# Shaping a minibinder against an Endozoicomonas CMP deaminase

A glycine lay near the end of a helix in the target, a CMP deaminase from Endozoicomonas, just before a loop carrying a proline between two glutamates. A 75-residue minibinder met this surface with its first and fourth helices. All structures and shifts in binding described here were computed, and none was checked by experiment.

Target sequence: MMLARPSEAAAENMQSNKYKHLKGNCHEDYMKMAISVAGQEPEYPFGSVIVDQGSGEVIATGFNRVAENPIFHGEIDAINQCAHVYHSRDWSNLSLYTTAEPCPMCQSAIEWCGIQNVYYGTSIPYLTQLGWKQIDIRAEEVARRTPFRKTKVIGGILEAECNDLFEAIKKASWE

Starting binder: DEAKKFLAILKVMGIVLKSWVNFKLGIKTAEEIKEYIKKNPKIFEAFFKALEKAKSAKEAKKAFRKFMKDLSKSQ

A model of the two together, with the target as the first chain:
């Protein structure tokens, strides 16, 4: 979303990026960035941001690219970008912020990548209630069933704001 | 059908913009947003004109991506 020329944007995401911000960022600040990233595909406002916990630096972002690759949900897009720019094989210092609770595919990818923490806004049950297609398996259940890693999964981060995104699309179609 | 889709996308764009200005600039109220628009007339005018000309959701999305890019650069 922020700053950069097309090809140079990918290279610049390692050290500086459009979503860099002042020290002291909290979970809500990173979720606001995820909401901003979701704007790249407003019809499917699933936006994600991966952050280095130690530095507070945004490592990668992702948005729904299903038109390009059918498994590229926002989380998968962010993980893919992270793999290109983050040169450590140890992702345990990373947190992922995402506008909607990761589906089982995305949460499994998070577990395999070794991302330590997941923060989300809108829950799968609420997405389902609104009429979004969802596999009825919670992100925390995937984490609980993962015997080789203990990943923290916390919802409700800017939940009302994230809900507004998904409501805007689905409630308009009800009219 | 396409009109409803277009309007829904505009609502999402508004939510995204509100979140962005709050995060980047500390702007929280409708009055502060109106003042921000007044201080950045060229960027907002270009965006509104592009939206008026947009004939599809695809064109509206492209306009919005450019708009957010321009806002980010104006910081």
């Amino acid at each position: 979303m922020m700053l950069a020329r097309p090809s140079e944007a990918a290279a610049e995401n390692m050290q500086s990026n459009k979503y860099k911000h002042l020290k002291g960022n909290c979970h809500e600040d990173y979720m606001k960035m995820a909401i901003s990233v979701a704007g790249q595909e407003p019809e499917y406002p699933f936006g994600s941001v991966i952050v280095d916990q130690g530095s507070g630096e945004v490592i990668a972002t992702g948005f729904n690219r299903v038109a390009e690759n059918p498994i590229f949900h926002g989380e998968i897009d962010a993980i893919n970008q992270c793999a290109h720019v983050y040169h450590s094989r140890d992702w345990s210092n990373l947190s992922l912020y995402t506008t909607a609770e990761p589906c089982p595919m995305c949460q499994s990818a998070i577990e395999w990548c070794g991302i330590q923490n997941v923060y989300y806004g809108t829950s799968i049950p609420y997405l389902t209630q609104l009429g979004w297609k969802q596999i009825d398996i919670r992100a925390e259940e995937v984490a609980r069933r993962t015997p080789f890693r203990k990943t923290k999964v916390i919802g409700g981060i800017l939940e009302a704001e994230c809900n507004d995104l998904f409501e805007a699309i689905k409630k308009a179609s009800w009219e | 059908d396409e009109a409803k889709k277009f309007l829904a996308i505009l609502k999402v764009m508004g939510i995204v913009l509100k979140s962005w200005v709050n995060f980047k600039l500390g702007i929280k109220t409708a009055e502060e947003i109106k003042e921000y628009i007044k201080k950045n007339p060229k960027i907002f005018e270009a965006f509104f004109k592009a939206l008026e000309k947009a004939k599809s959701a695809k064109e509206a999305k492209k306009a919005f991506r450019k708009f957010m890019k321009d806002l980010s650069k104006s910081q």

Every change was made in the binder, and each variant was built on and compared with the reference, the best design up to that point.

## Variant 1

This variant combined p.Ile15Leu, p.Phe64Ile and p.Lys69Tyr. In helix 1, Ile15 had rested on target Asp164 and Leu165. In helix 4, Phe64 had covered target Gly39, while Lys69 had no lasting contact. Predicted affinity fell sharply.

Leu15 kept the same partners, but neither Ile64 nor Tyr69 engaged the target, and the binder shifted. Glycine leaves room for a flat ring against the backbone, a space that isoleucine probably could not fill.

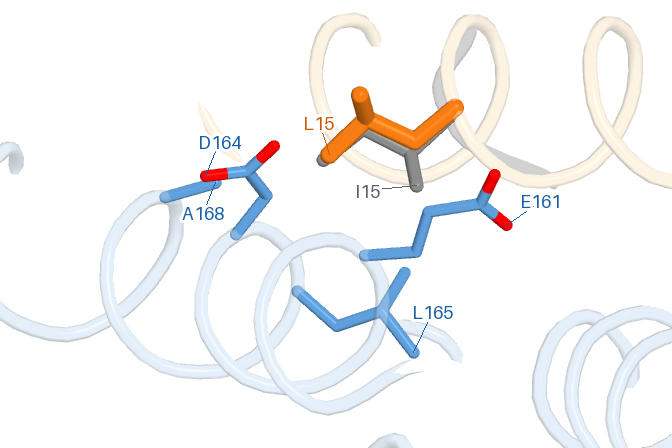
The site of p.Ile15Leu near target Asp164 and Leu165, with the old side chain gray, the new one orange and target residues blue. Dashes in these pictures mark polar contacts in a single prediction; the description keeps to bonds found in a majority of the models.

## Variant 2

Next came p.Lys4Met, p.Lys11Tyr and p.Lys73Ile. Lys4 had lain against target Glu175 and hydrogen-bonded to its backbone, Lys11 had touched target Ala168, and Lys73 was free. With these in place, predicted binding fell.

Tyr11 stayed on Ala168 and Ile73 found no partner. Met4 only grazed target Ala172, so losing the amine that bonded to Glu175 plausibly contributed.

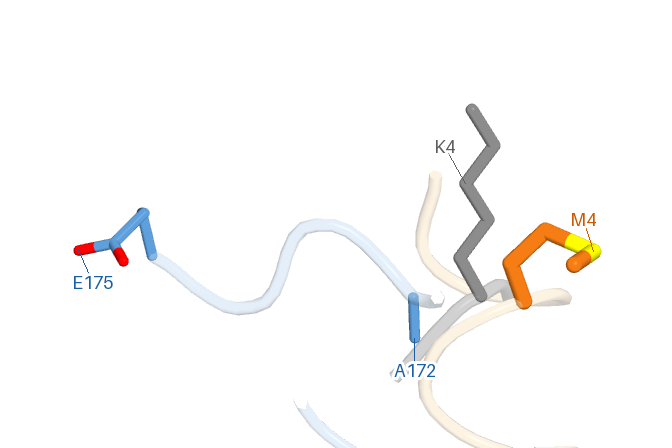
The p.Lys4Met change beside target Ala172 and Glu175.

## Variant 3

The changes were p.Val16Leu, p.Ser19Glu and p.Lys69Arg. Val16 had nestled against target Ile35, Ser36 and Gly39, and Ser19 against Ile35, with Lys69 uninvolved. Swapping them in left a much weaker predicted binder.

No reliable complex emerged. Larger side chains at 16 and 19 may have held the binder away from the target helix.

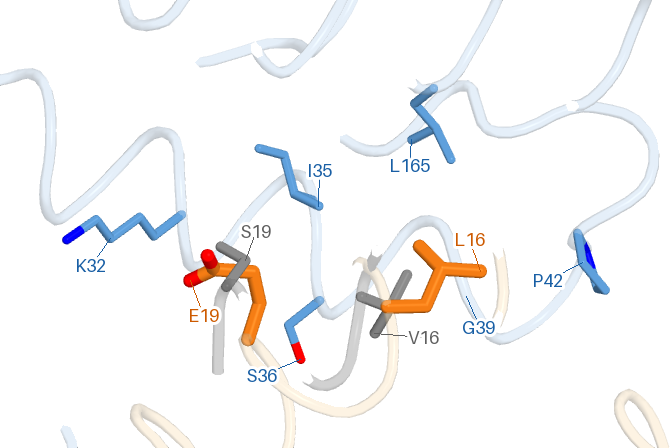
The p.Val16Leu and p.Ser19Glu changes near target Lys32, Ile35, Ser36 and Gly39.

## Variant 4

Here p.Ser19Ala came with p.Phe23Val and p.Ala57Leu. Ser19 had touched target Ile35, Phe23 had spanned target Asp29, Lys32 and Met33, and Ala57 had no partner. This form was predicted to grip more tightly, and it became the reference.

Ala19 met both Lys32 and Ile35, Val23 kept the ring's partners, and Leu57 brushed target Glu43. Binder Asn22 also settled against Lys32. Smaller nonpolar side chains may have seated helix 1 better, though no change could be credited alone.

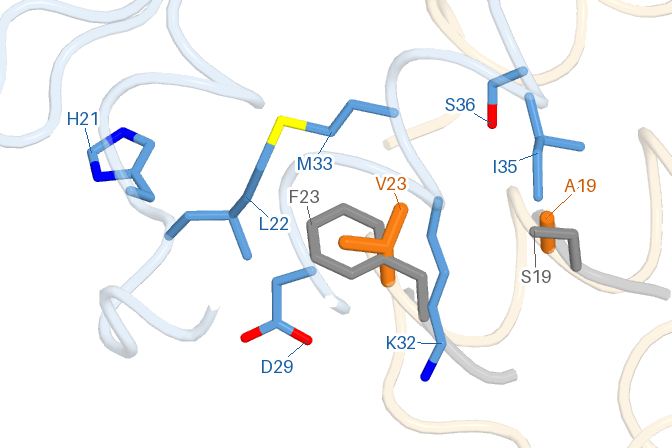
The p.Phe23Val and p.Ser19Ala changes against target Asp29, Lys32, Met33 and Ile35.

## Variant 5

The new reference received p.Val16Ser, p.Lys24Thr and p.Ser72Glu. Val16 had sat on target Ile35, Ser36 and Gly39. Lys24 had lain along target Lys18 and Tyr19, bonding to the former's backbone, and Ser72 was free. Carrying these, the binder formed a far weaker predicted interaction.

It moved, and both Ser16 and Thr24 lost contact. Glu72 gained a salt bridge to Lys18 and a hydrogen bond to Ser36, apparently too little to replace the lost packing.

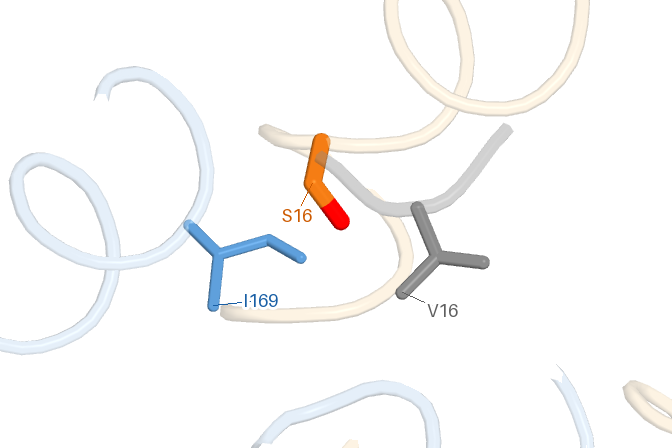
The p.Val16Ser change near target Ile169, with the old binder laid onto the new pose.

## Variant 6

This variant joined p.Lys11Ala, p.Phe64Asp and p.Lys69Gln. Lys11 had touched target Ala168, Phe64 target Gly39, and Lys69 nothing consistently. The result was a large loss of predicted affinity.

In a shifted pose, Ala11 scarcely reached Ala168, Gln69 stayed free, and Asp64 met target Pro42. A carboxylate was probably a poor substitute for the ring, especially near target Glu41 and Glu43.

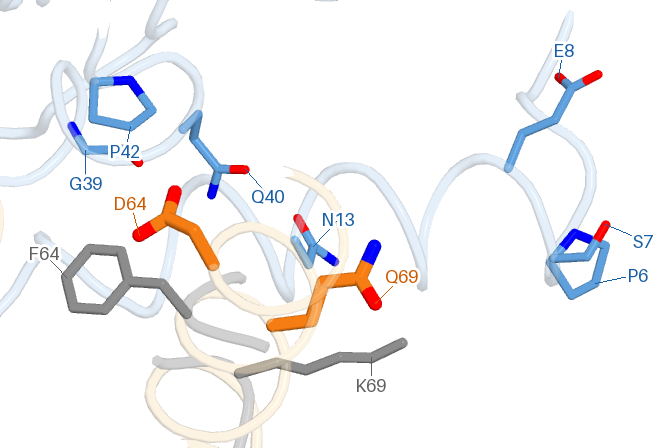
The p.Phe64Asp and p.Lys69Gln changes with target Gly39, Gln40 and Pro42.

## Variant 7

Here p.Val16Ser accompanied p.Leu57Arg and p.Leu71Asp. Val16 had contacted target Ile35, Ser36 and Gly39, Leu57 had skimmed target Glu43, and Leu71 had no target partner. With these in place, predicted binding dropped steeply.

The binder could not be placed with confidence. Besides losing the valine's packing, it may have been destabilized by charges replacing leucines in helix 4.

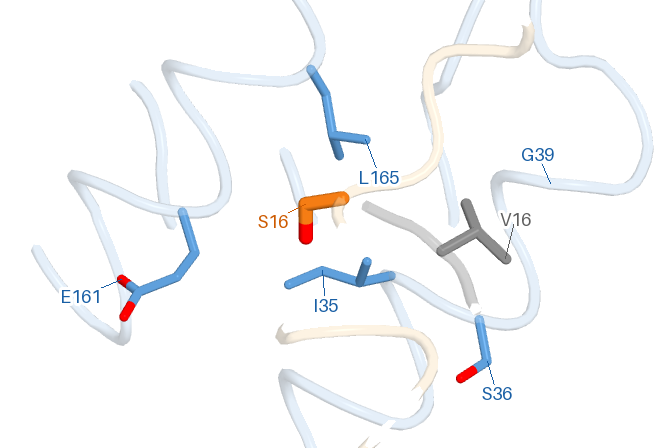
The p.Val16Ser change near target Ile35, Ser36 and Gly39, with the variant laid onto the reference pose.

## Variant 8

The changes were p.Ala19Asn, p.Trp20Phe and p.Leu71Ala. Ala19 had touched target Lys32 and Ile35, Trp20 had leaned on target Ser36, and Leu71 made no steady contact. The swap gave a much weaker predicted binder.

Asn19 kept its neighbors and hydrogen-bonded to target Glu161, Phe20 stayed on Ser36, and Ala71 remained free. However, binder Val16 lost Ile35, Asn22 its packing on Lys32, and Val23 its contact with target Asp29. The new bond may have come at the expense of close fit.

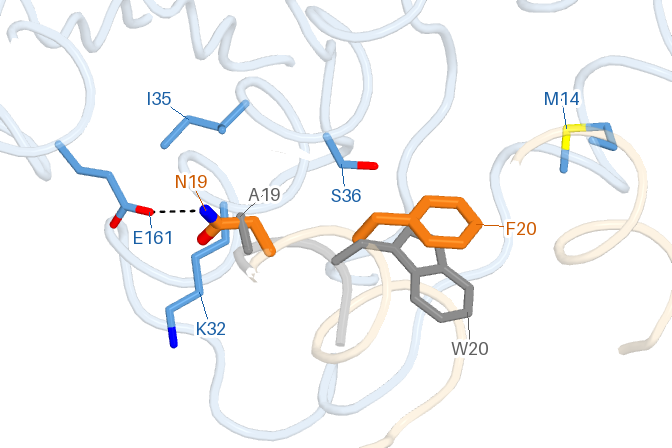
The p.Ala19Asn and p.Trp20Phe changes among target Lys32, Ile35, Ser36 and Glu161.

## Variant 9

This time p.Val16Ser came with p.Lys61Leu and p.Gln75Thr. Val16 had packed against target Ile35, Ser36 and Gly39. Lys61 had rested by target Pro42, forming salt bridges with Glu41 and Glu43, while the terminal Gln75 was free. This form gripped far less tightly in the prediction.

Ser16 touched Ser36 and hydrogen-bonded to the backbone of Ile35 and Gly39. Leu61 kept only Pro42, and Thr75 touched nothing. Losing nonpolar packing and charge pairing together probably outweighed the new bonds.

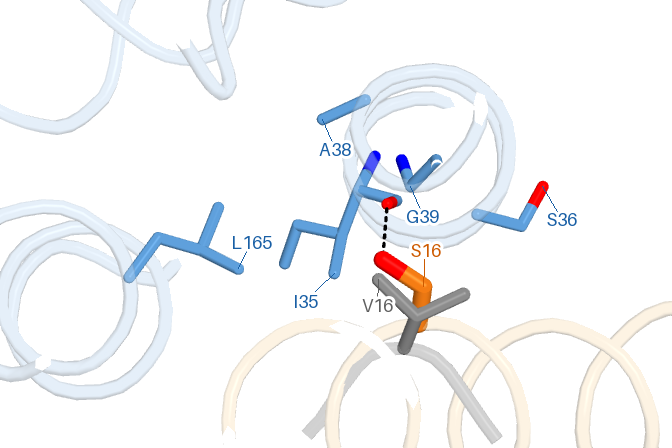
The p.Val16Ser change beside target Ile35, Ser36 and Gly39.

## Variant 10

Next were p.Ala8Ile, p.Ala19Pro and p.Phe64Arg. Ala8 had faced target Ile169, Ala19 target Lys32 and Ile35, and Phe64 target Gly39. Carrying these, the binder made a much weaker predicted interaction.

No dependable pose was found. Proline lacks the amide hydrogen a helix needs and may have bent helix 1, although crowding at 8 or losing the ring at 64 could also have been responsible.

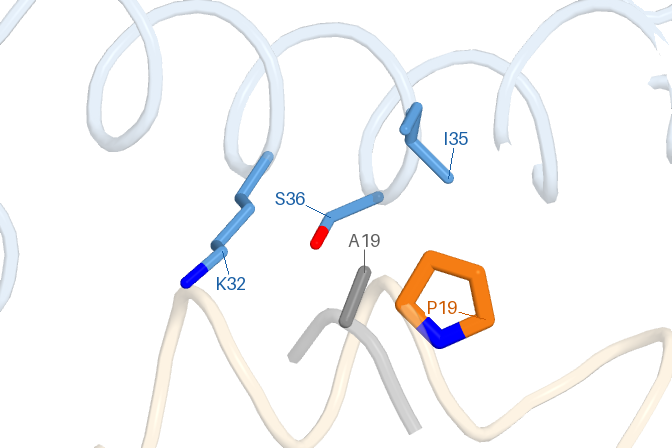
The p.Ala19Pro change near target Lys32, Ile35 and Ser36, with the variant laid onto the reference pose.

## Variant 11

This variant combined p.Lys5Arg, p.Ile9Leu and p.Ser72Glu. Ile9 had touched target Pro42 and Glu43, whereas neither Lys5 nor Ser72 held a steady contact in the reference. Predicted affinity rose, and this became the new reference.

Arg5 formed a salt bridge with Glu43, and Glu72 another with target Lys18. Leu9 kept Pro42, and binder Lys61 now also packed against Glu43. Matching charges around an intact center probably helped, though the changes were not tested separately.

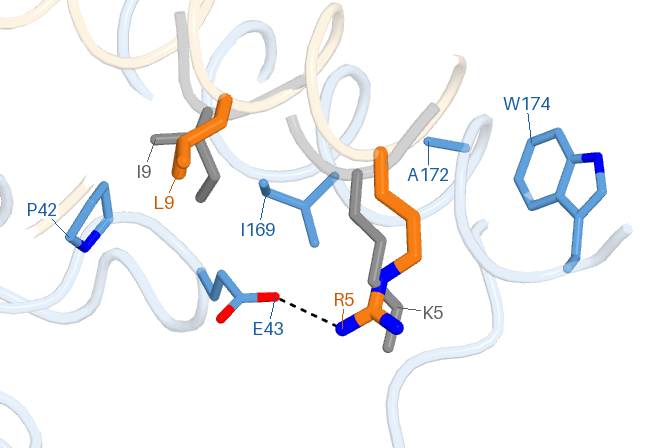
The p.Ile9Leu and p.Lys5Arg changes beside target Pro42 and Glu43.

## Variant 12

The changes were p.Leu9Asn, p.Ala19Pro and p.Arg65Tyr. Leu9 had covered target Pro42, and Ala19 target Lys32 and Ile35. Arg65 had paired with target Glu41 and bonded to the backbone of Gln40. With these in place, predicted binding fell heavily.

The binder's position was left uncertain. Proline was again a suspect, but the other changes also removed a nonpolar side chain and a positive charge facing the acidic loop.

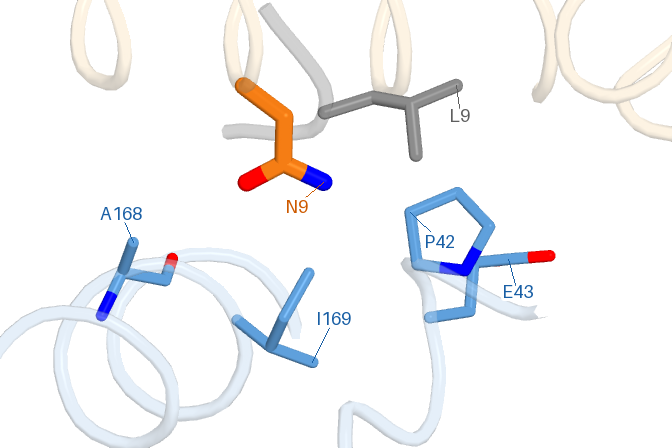
The p.Leu9Asn change near target Pro42 and Glu43, with the variant laid onto the reference pose.

## Variant 13

Here p.Lys11Trp joined p.Ala19Asn and p.Trp20Thr. Lys11 had touched target Ala168, Ala19 target Lys32 and Ile35, and Trp20 target Ser36. Swapping them in left a weaker predicted binder.

Trp11 and Asn19 kept those partners, Thr20 hydrogen-bonded to Ser36, and binder Lys4 lost its packing on target Glu175. These modest differences did not clearly explain the decline.

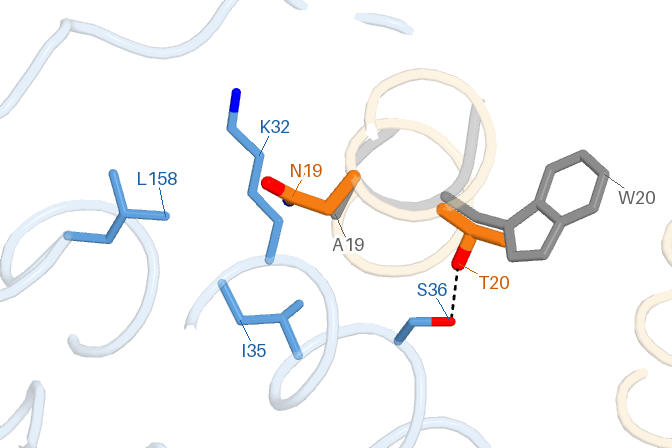
The p.Ala19Asn and p.Trp20Thr changes near target Lys32, Ile35 and Ser36.

## Variant 14

This variant brought p.Lys11Leu, p.Trp20Gln and p.Glu72Trp. Lys11 had rested on target Ala168, Trp20 on target Ser36, and Glu72 had paired with target Lys18. Its predicted grip was much looser.

Leu11 kept Ala168 and Gln20 hydrogen-bonded to Ser36. Trp72 met target Gln15 and Tyr19 and made a backbone hydrogen bond with Lys18. The salt bridge was gone, however, and binder Val23 lost target Lys32, so the new contacts seemed a poor trade.

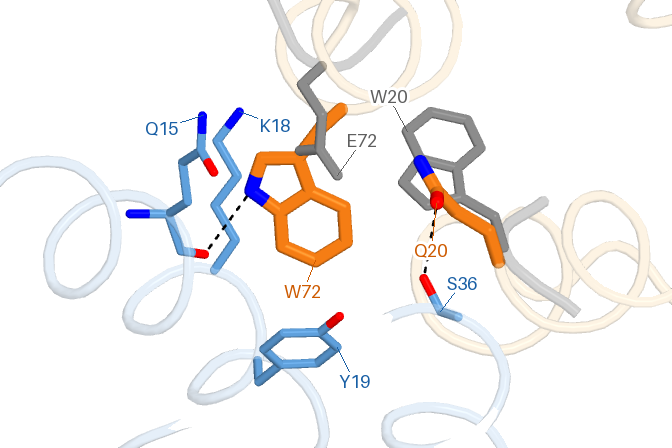
The p.Glu72Trp and p.Trp20Gln changes with target Gln15, Lys18, Tyr19 and Ser36.

## Variant 15

The changes were p.Ala8Phe, p.Phe64Ala and p.Glu72Tyr. Ala8 had met target Ile169, Phe64 target Gly39, and Glu72 target Lys18. Carrying these, the binder was expected to interact far more weakly.

No trustworthy arrangement emerged. A ring at 8 may have crowded Ile169, while the other changes removed the cover over Gly39 and the charge facing Lys18.

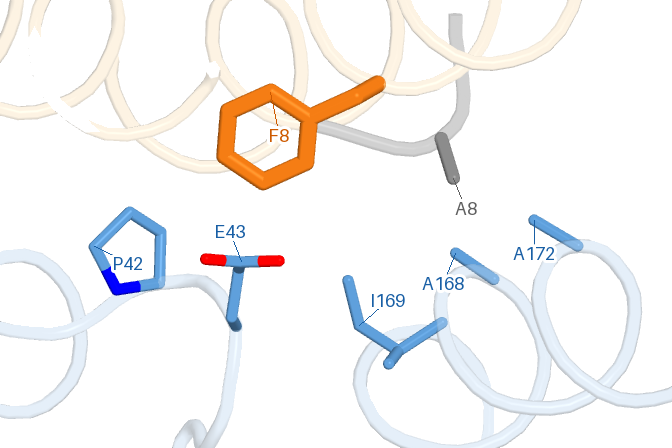
The p.Ala8Phe change near target Ala168, Ile169 and Ala172, with the variant laid onto the reference pose.

## Variant 16

Here p.Val12Trp came with p.Ala19Gly and p.Lys24Arg. Val12 had fitted against target Pro42 and Ile169, Ala19 against target Lys32 and Ile35, and Lys24 against target Lys18 and Tyr19. Predicted affinity suffered a large loss.

Trp12 additionally reached target Gly39, Leu165 and Ala168, but binder Ala8 slid off Ile169 and Arg5 lost its salt bridge to Glu43. Gly19 made only glancing contacts, and Arg24 kept just Lys18. The indole may have wedged helix 1 out of place, and glycine may have loosened it.

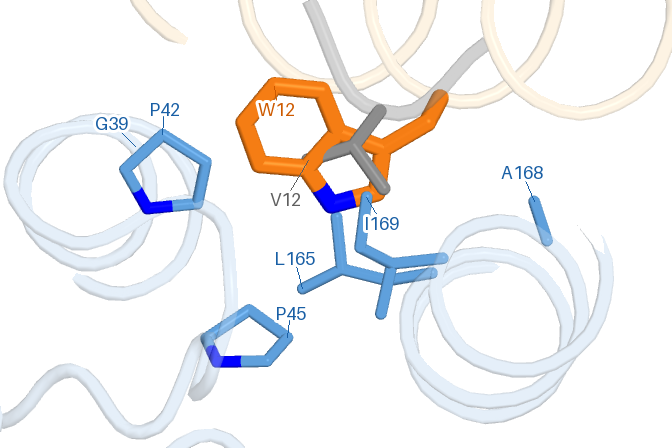
The p.Val12Trp change among target Gly39, Pro42, Leu165 and Ile169.

## What the target favored

The best design was variant 11, predicted to bind far better than the start. It carried p.Lys5Arg, p.Ile9Leu, p.Ser19Ala, p.Phe23Val, p.Ala57Leu and p.Ser72Glu.

Final binder: DEAKRFLALLKVMGIVLKAWVNVKLGIKTAEEIKEYIKKNPKIFEAFFKALEKAKSLKEAKKAFRKFMKDLEKSQ

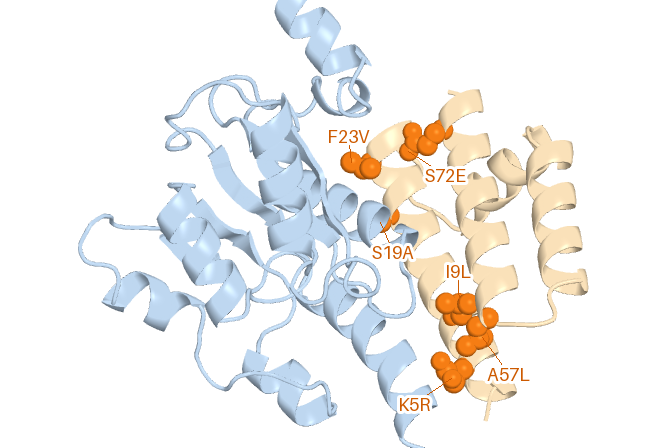
The final complex, with the target pale blue, the binder pale orange and side chains that differ from the start as orange spheres.

Because changes came in groups, each preference remained an inference. The predictions favored compact nonpolar side chains along binder helix 1: Ala8, Leu9 and Val12 against target Pro42 and Ile169, Ile15 against Leu165, and Val16, Ala19 and Val23 along the target helix from Asp29 to Gly39. They also favored keeping the binder's aromatic Phe64 over target Gly39 and Trp20 on target Ser36.

Around that center, they favored long, charged side chains: binder Arg5, Lys61 and Arg65 toward target Glu41 and Glu43, Lys4 toward target Glu175, Lys11 over target Ala168, and Glu72 opposite target Lys18. They argued against bulk at binder positions 8 and 12, serine at 16, proline or larger polar residues at 19, and replacing Phe64. Extra contacts or hydrogen bonds brought no predicted benefit in variants that gave up close packing or charge pairing.